The target is a probable inosine/xanthosine triphosphatase.

Target sequence: MVKVIVGSKNPIKIEAVKAAFSNYFKELKVIGISVESDVSDQPKDYDETLQGARNRVLNLRKENDADFFVGIEGGMDKKQDKWFSYGCIVVLDSSGNEGVGLSSHFETPKKIVKELFNGKELGHVIDDLSSNSNSKQKGGASAFLTNGVLHRKDLYYPGIICALAPLINKKIYS

Starting binder: MEFDVKQPEFTDEQRELLRKAYKEMKKDDPNFFDSDLDLFIELLKEPGGKLKLSPDGKKTYYEIIVTNQ

Predicted structure:
Amino acid sequence: MVKVIVGSKNPIKIEAVKAAFSNYFKELKVIGISVESDVSDQPKDYDETLQGARNRVLNLRKENDADFFVGIEGGMDKKQDKWFSYGCIVVLDSSGNEGVGLSSHFETPKKIVKELFNGKELGHVIDDLSSNSNSKQKGGASAFLTNGVLHRKDLYYPGIICALAPLINKKIYS
Amino acid sequence: MEFDVKQPEFTDEQRELLRKAYKEMKKDDPNFFDSDLDLFIELLKEPGGKLKLSPDGKKTYYEIIVTNQ
Repeated sequence: MVKVIVGSKNPIKIEAVKAAFSNYFKELKVIGISVESDVSDQPKDYDETLQGARNRVLNLRKENDADFFVGIEGGMDKKQDKWFSYGCIVVLDSSGNEGVGLSSHFETPKKIVKELFNGKELGHVIDDLSSNSNSKQKGGASAFLTNGVLHRKDLYYPGIICALAPLINKKIYS
Repeated sequence: MEFDVKQPEFTDEQRELLRKAYKEMKKDDPNFFDSDLDLFIELLKEPGGKLKLSPDGKKTYYEIIVTNQ
């Protein structure tokens, strides 16, 4: 049984890790444990977002044993005149080998960017916008902005698979 | 302490552990979109999903065992 520890108790992150790892391993034990990212709550570039994901993995490894450790950090990055929101995924195996993947990026509405730079959190801003509609969003900002088509789990899932690629195909990446 | 999260009702002790897990999650992941306890519990409900308290009583952790195809 392969043991995977995720550095969050966020159910959406745990489910995405379960789904992604199930493509490669027949029997899994997936554990969610809250850890600190040791970066800002709303990272605003790739390097800070990656460091947050990496810190979660390293903080897990300090106190736990597993076959894999997974860190997922949400952040933003600016490409030319647009801001994008995404997740950065770091996977570390028991030998210390690392894989990195990125979720799908979605353009962040200018109104939301303004609120995030004023110190609000993305989830709170989306909660406020959702209060003006007939339904609560269960899939996060990506589900809200895509009218339910792309849930946050579906955002992370491909990125986790891509993070696993260097660990599953070590010879190709060596 | 540990218990299956997929059950219709919780004891007062189990509900307090769910609150602890929720608070730990919110601190760790401030971008969690759905911010109330009831939705957190609903999203955690998986067959074989268990909420556990660490032996020192300081942290919670959530565990799922996935059986193969």

All structures and binding outcomes here are computed predictions, with no experiment behind them.

Problem: Rank Y61I against the starting binder: which binds the target more strongly?

Solution: The variant is predicted to be stronger and becomes the working design. On the binder's third strand, Tyr61 lies against target Ile31 and Ile33, whereas Ile61 touches only Ile33. The contacts do not explain the gain, though isoleucine's preference for strands may contribute.

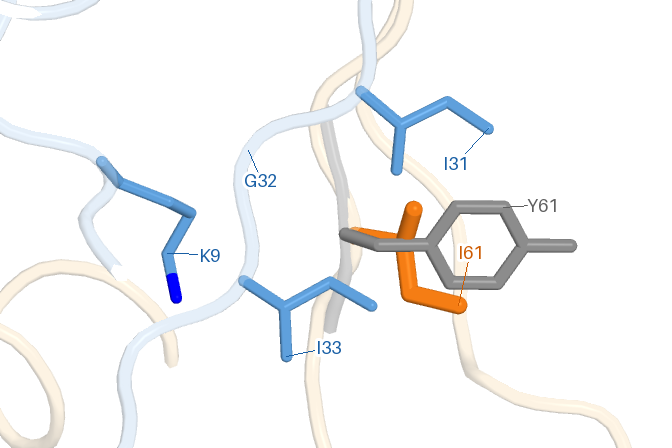
Y61I, with the old side chain gray, the new one orange, and target Lys9, Ile31, Gly32 and Ile33 blue. Throughout, dashed lines are the polar contacts of just the one model drawn; only those that persist from model to model count as bonds in the text.

Problem: If P47F goes into the binder, is the complex more or less stable?

Solution: More stable, by prediction, so the edit is kept. Pro47, in the binder's second helix, has no lasting contact with the target, while Phe47 rests against target Pro11 and Glu15. Either reaching this surface or relieving the helix of a proline could help.

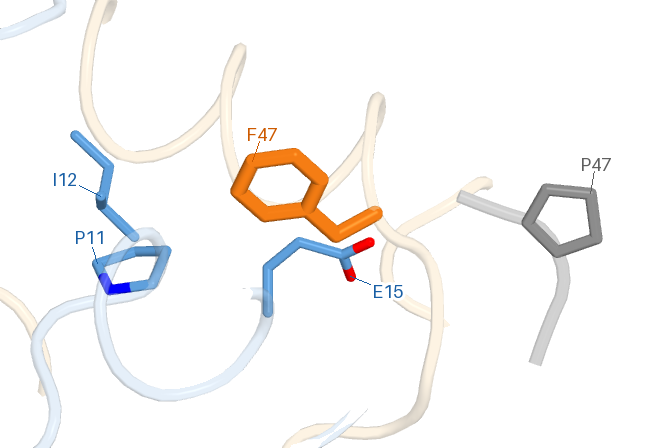
P47F beside target Pro11, Ile12 and Glu15, with the old binder overlaid on the new pose.

Problem: Is this binder improved by F47N?

Solution: It appears not; predicted binding is about the same, and Phe47 stays. Asn47 trades the ring's packing for a hydrogen bond to the backbone of target Pro11. This suggests that the earlier gain does not require an aromatic ring.

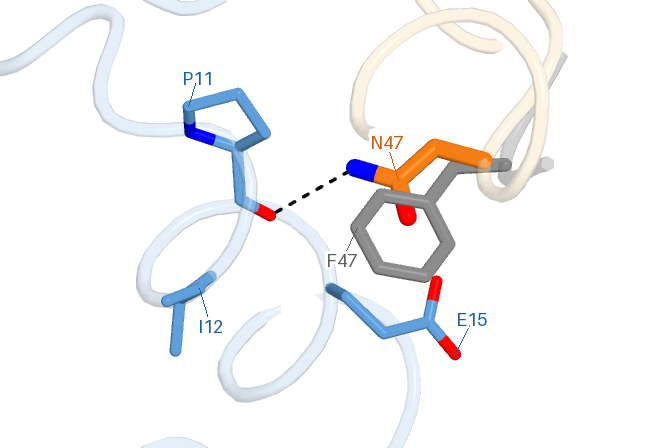
F47N beside target Pro11, Ile12 and Glu15.

Problem: What does K59L do to the strength of the complex?

Solution: It greatly weakens the modelled complex and is dropped. Lys59, in a binder loop, donates a hydrogen bond to the backbone of target Ser34, which leucine's side chain cannot do. Leu59 bonds to target Lys9 through its backbone, but binder Thr60 loses its bonds there, suggesting a disturbed entry into the strand.

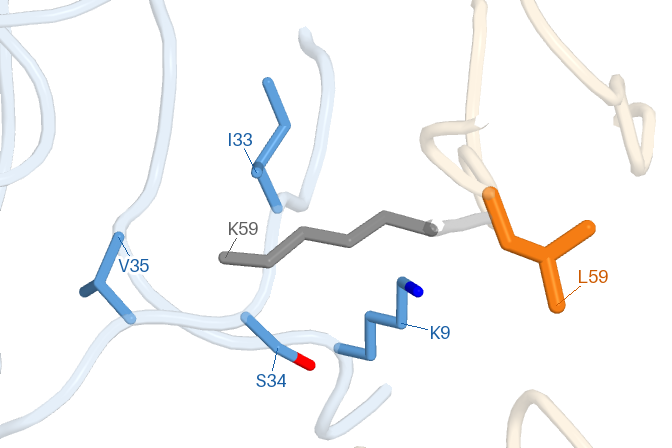
K59L near target Lys9, Ile33, Ser34 and Val35.

Problem: Rank N68H against the working design: which binds more strongly?

Solution: Neither; they look equivalent in prediction, so Asn68 remains. Both side chains lean on target Lys26 from the end of the binder's third strand, apparently a tolerant spot.

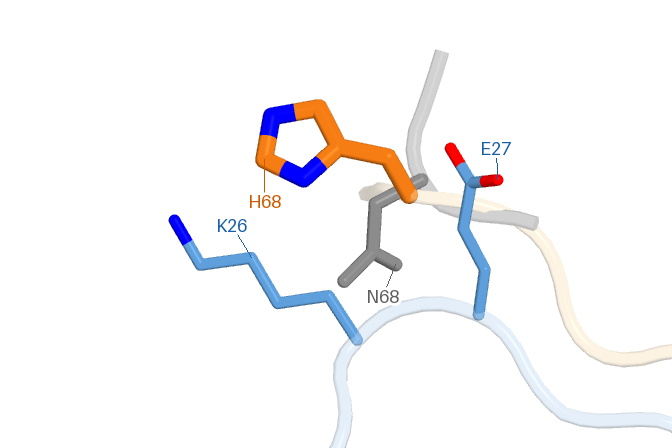
N68H beside target Lys26 and Glu27.

Problem: With I64Y in the binder, is the complex more or less stable?

Solution: Far less stable in the model, so Ile64 stays. Either strand residue contacts target Lys18 and pairs with the backbone of target Val30, which leaves the drop unexplained. The larger ring may fit poorly, and neighboring binder Ile65 does lose touch with target Lys29.

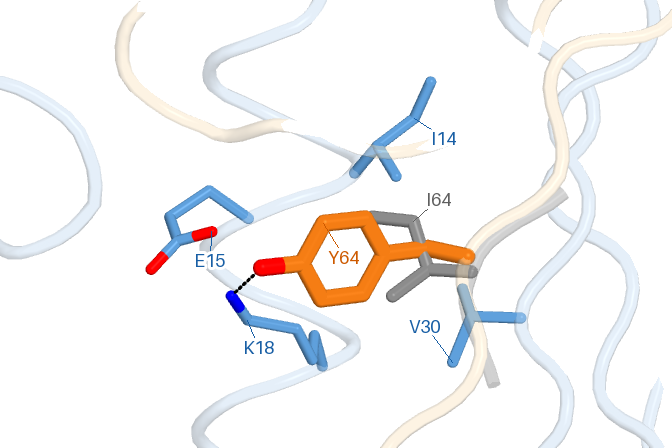
I64Y among target Ile14, Glu15, Lys18 and Val30.

Problem: Does L44K improve this binder?

Solution: It appears not; predicted binding worsens sharply, and the edit is discarded. Leu44, in the binder's second helix, sits against target Pro11, while Lys44 finds no steady partner. A charged side chain probably makes a poor cover for that nonpolar ring.

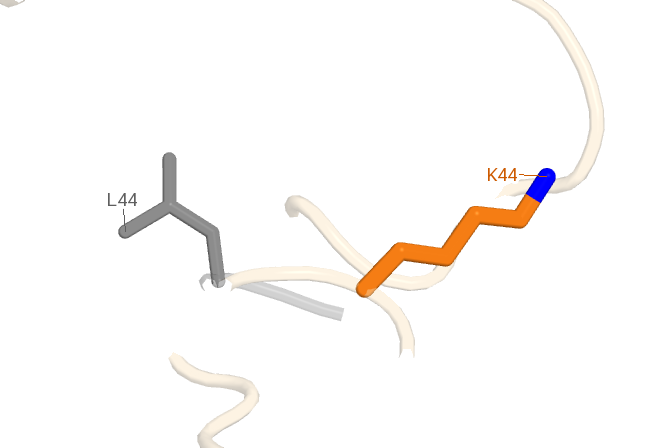
L44K, with the old binder overlaid on the new pose and no target residue close enough to draw.

Problem: What does D28I+V66W do to the strength of the complex?

Solution: The pair is predicted to weaken it greatly and is left out. In the working design, first-helix Asp28 hydrogen-bonds with target Ser34, Val35 and Arg56, and the binder's strand residue Val66 nestles against target Lys18 and Leu28. The variant cannot be placed reliably, so its contacts are unknown. Lost polar bonds, added bulk or both could be responsible.

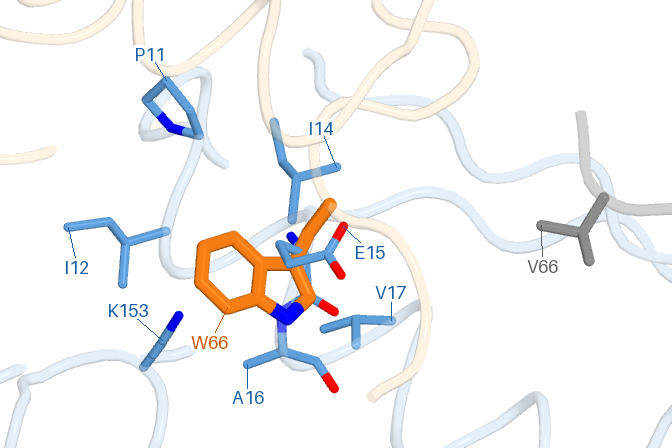
V66W, overlaid on the earlier design's pose, with target Pro11, Ile12, Ile14, Glu15, Ala16, Val17 and Lys153.

Problem: Which binds the target more strongly, L43M or the working design?

Solution: Neither has a predicted edge, and Leu43 is retained. From the binder's second helix, both side chains reach target Pro11 and Ile12, although methionine gives up target Lys138. Covering the nonpolar pair seems to be what matters.

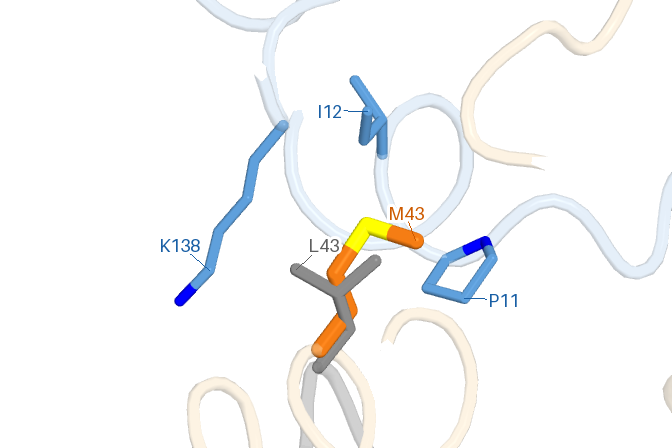
L43M beside target Pro11, Ile12 and Lys138.

Problem: If Y62T+V66S goes into the binder, is the complex more or less stable?

Solution: Much less stable, as computed, so neither edit is kept. Binder Tyr62 lies against target Lys9 and Ile14 and pairs with target Gly32, while Thr62 only hydrogen-bonds to Lys9. Binder Ser66 replaces valine's packing with a hydrogen bond to target Lys18, and its backbone partner shifts from target Leu28 to Val30. The strand seems to slip out of register, though neither edit can be blamed alone.

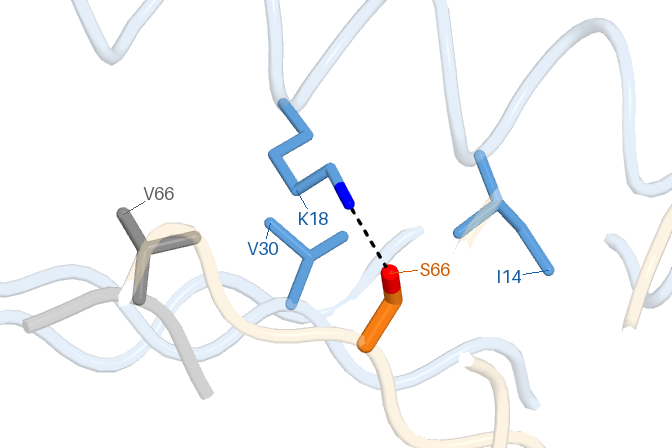
V66S near target Ile14, Lys18 and Val30, with the old binder overlaid on the new pose.

Problem: Is this binder improved by E24R?

Solution: It appears not; modelled binding is far worse, and Glu24 stays. This first-helix glutamate forms a salt bridge with target Lys9, whereas arginine rests on target Ser34. Reversing the charge probably unsettles the area, since binder Lys59 and Tyr62 also lose contacts there.

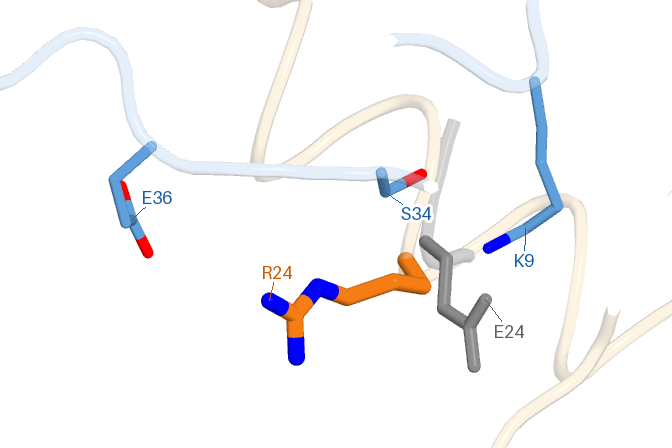
E24R near target Lys9, Ser34 and Glu36.

Problem: What does F40M+T60P do to the strength of the complex?

Solution: It weakens the predicted complex severely, and both edits are dropped. In the binder's second helix, Met40 only grazes target Pro11, which Phe40 covers. On the binder's strand, Pro60 keeps a backbone bond to target Lys9 but lacks threonine's side-chain bond. Either loss could matter.

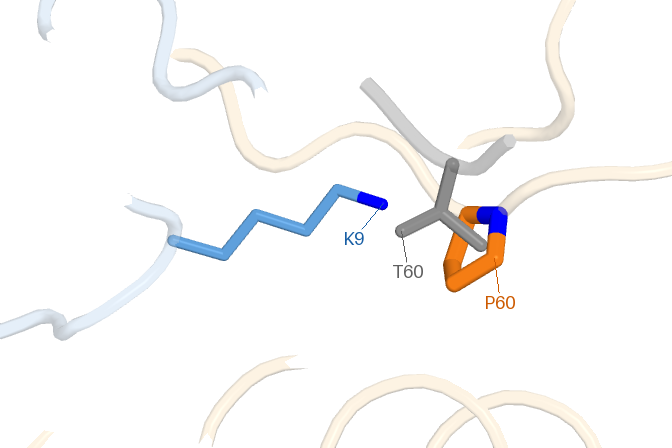
T60P beside target Lys9.

Problem: Rank F33G+D34I against the working design: which binds more strongly?

Solution: Neither; the predictions are about level, and the pair is not adopted. In the binder's loop, Phe33 lies on target Gly123, Gln137 and Gly140, while Gly33 bonds to Gly140 backbone to backbone. Binder Asp34 has a backbone bond to target Asp127 but brings like charges together; Ile34 merely brushes the target. Gains and losses may cancel.

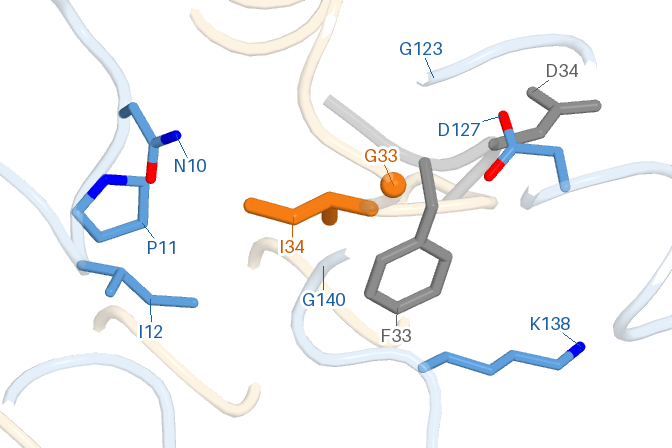
F33G+D34I among target Asn10, Pro11, Ile12, Gly123, Asp127, Lys138 and Gly140.

Problem: With D34V in the binder, is the complex more or less stable?

Solution: About equally stable in the model, so the working design is unchanged. Binder Val34 settles against target Lys138, giving up both the hydrogen bond and the repulsion at target Asp127. Removing that charge is apparently not enough to help.

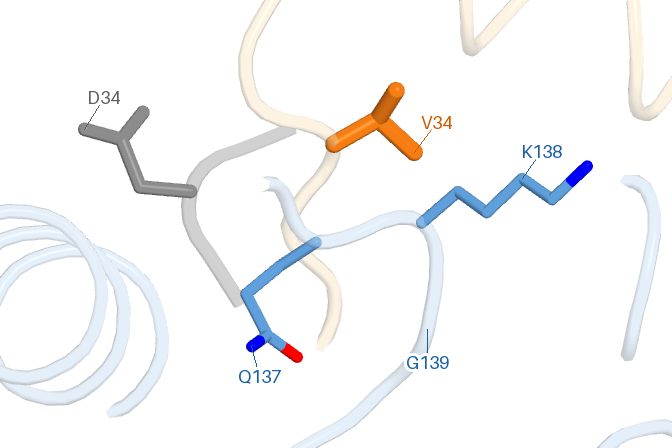
D34V near target Gln137, Lys138 and Gly139, with the old binder overlaid on the new pose.

Problem: Does D29H improve this binder?

Solution: It appears not; predicted binding worsens, and Asp29 remains. This binder loop residue hydrogen-bonds to target Asn10 and forms a salt bridge with target Lys13. Histidine hardly engages either, probably because it is bulkier and lacks the negative charge.

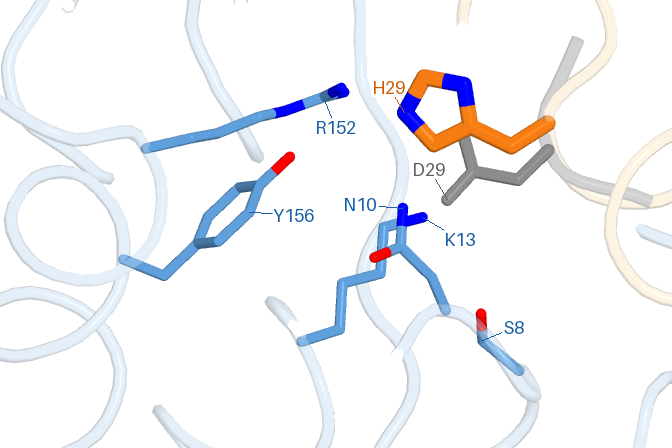
D29H among target Ser8, Asn10, Lys13, Arg152 and Tyr156.

Problem: What does Y62N do to the strength of the complex?

Solution: It is predicted to weaken it greatly, so Tyr62 stays. Asparagine loses the ring's packing on target Lys9 and Ile14 and the backbone pairing with target Gly32, leaving only glancing contacts. Binder Thr60 also loses its bonds to target Lys9. As threonine here accompanies a similar fall, the ring likely anchors the strand.

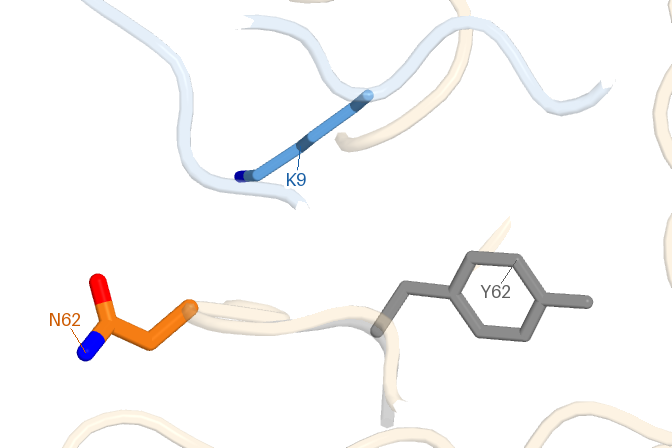
Y62N beside target Lys9, with the old binder overlaid on the new pose.

Problem: Which binds the target more strongly, F32S+D34I or the working design?

Solution: The variant comes out stronger in prediction, and both edits are carried forward. In the binder's loop, Ser32 hydrogen-bonds to target Asn10, which Phe32 simply leans on. Binder Ile34 removes the like-charge encounter with target Asp127 and rests on target Pro11. Each new side chain suits its partner's polarity, but neither edit is tested alone, so the credit belongs to the pair.

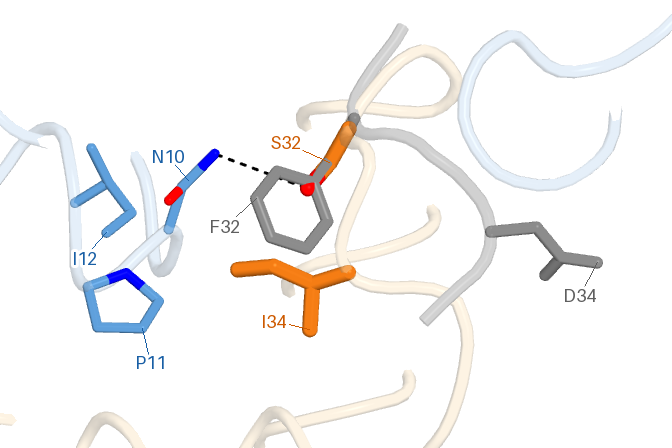
F32S+D34I near target Asn10, Pro11 and Ile12, with the old binder overlaid on the new pose.

Problem: If S35H goes into the binder, is the complex more or less stable?

Solution: About equally stable, as computed, and Ser35 stays. In the binder's loop, histidine replaces serine's hydrogen bond to target Asp127 with packing on the same residue. Binder Ser32 loses its bond to target Asn10 while binder Asn31 gains one to the backbone of target Leu122, perhaps an even trade.

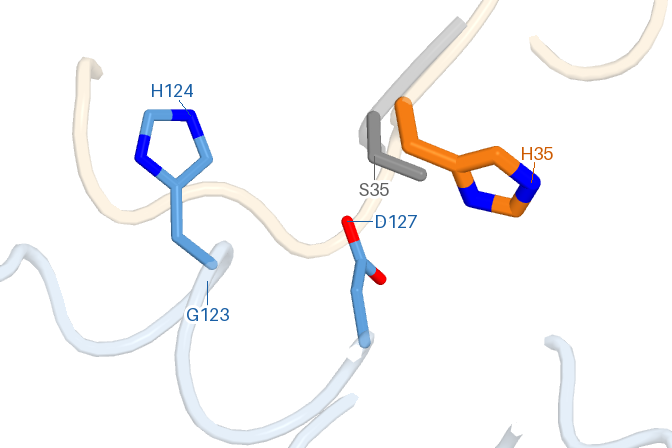
S35H near target Gly123, His124 and Asp127.

The best design overall carries F32S+D34I+P47F+Y61I. It is predicted to bind far better than the starting binder, with a confidently modelled interface.

Final binder: MEFDVKQPEFTDEQRELLRKAYKEMKKDDPNSFISDLDLFIELLKEFGGKLKLSPDGKKTIYEIIVTNQ

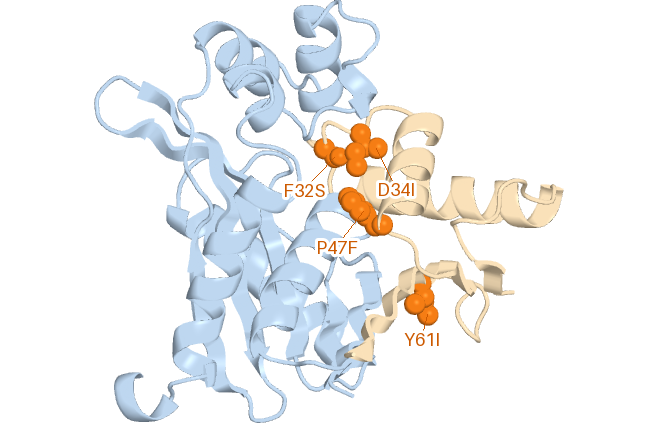
The whole final complex, with the target pale blue, the binder pale orange and side chains that differ from the start as orange spheres.

The predictions favor a binder strand paired along target Lys26 to Gly32. On the binder, they prefer an aromatic Tyr62 and compact, branched side chains at Ile61, Ile64 and probably Val66, with Lys59 and probably Thr60 supplying hydrogen bonds at the strand's entry.

They also favor nonpolar cover over target Pro11 and Ile12. Binder Leu44 matters here, accompanied by Ile34, Phe40 and either leucine or methionine at 43, while position 47 does as well with asparagine as with phenylalanine. The polar surface nearby calls for acidic binder residues at 24 and 29, facing target Lys9 and Lys13. Binder Asp28 adds hydrogen bonds, and Ser32 is favored together with Ile34.

The binder changes to avoid, by these predictions, are a positive charge at 24 or 44, histidine at 29, proline at 47, leucine at 59, a small polar residue at 62 and a bulky ring at 64.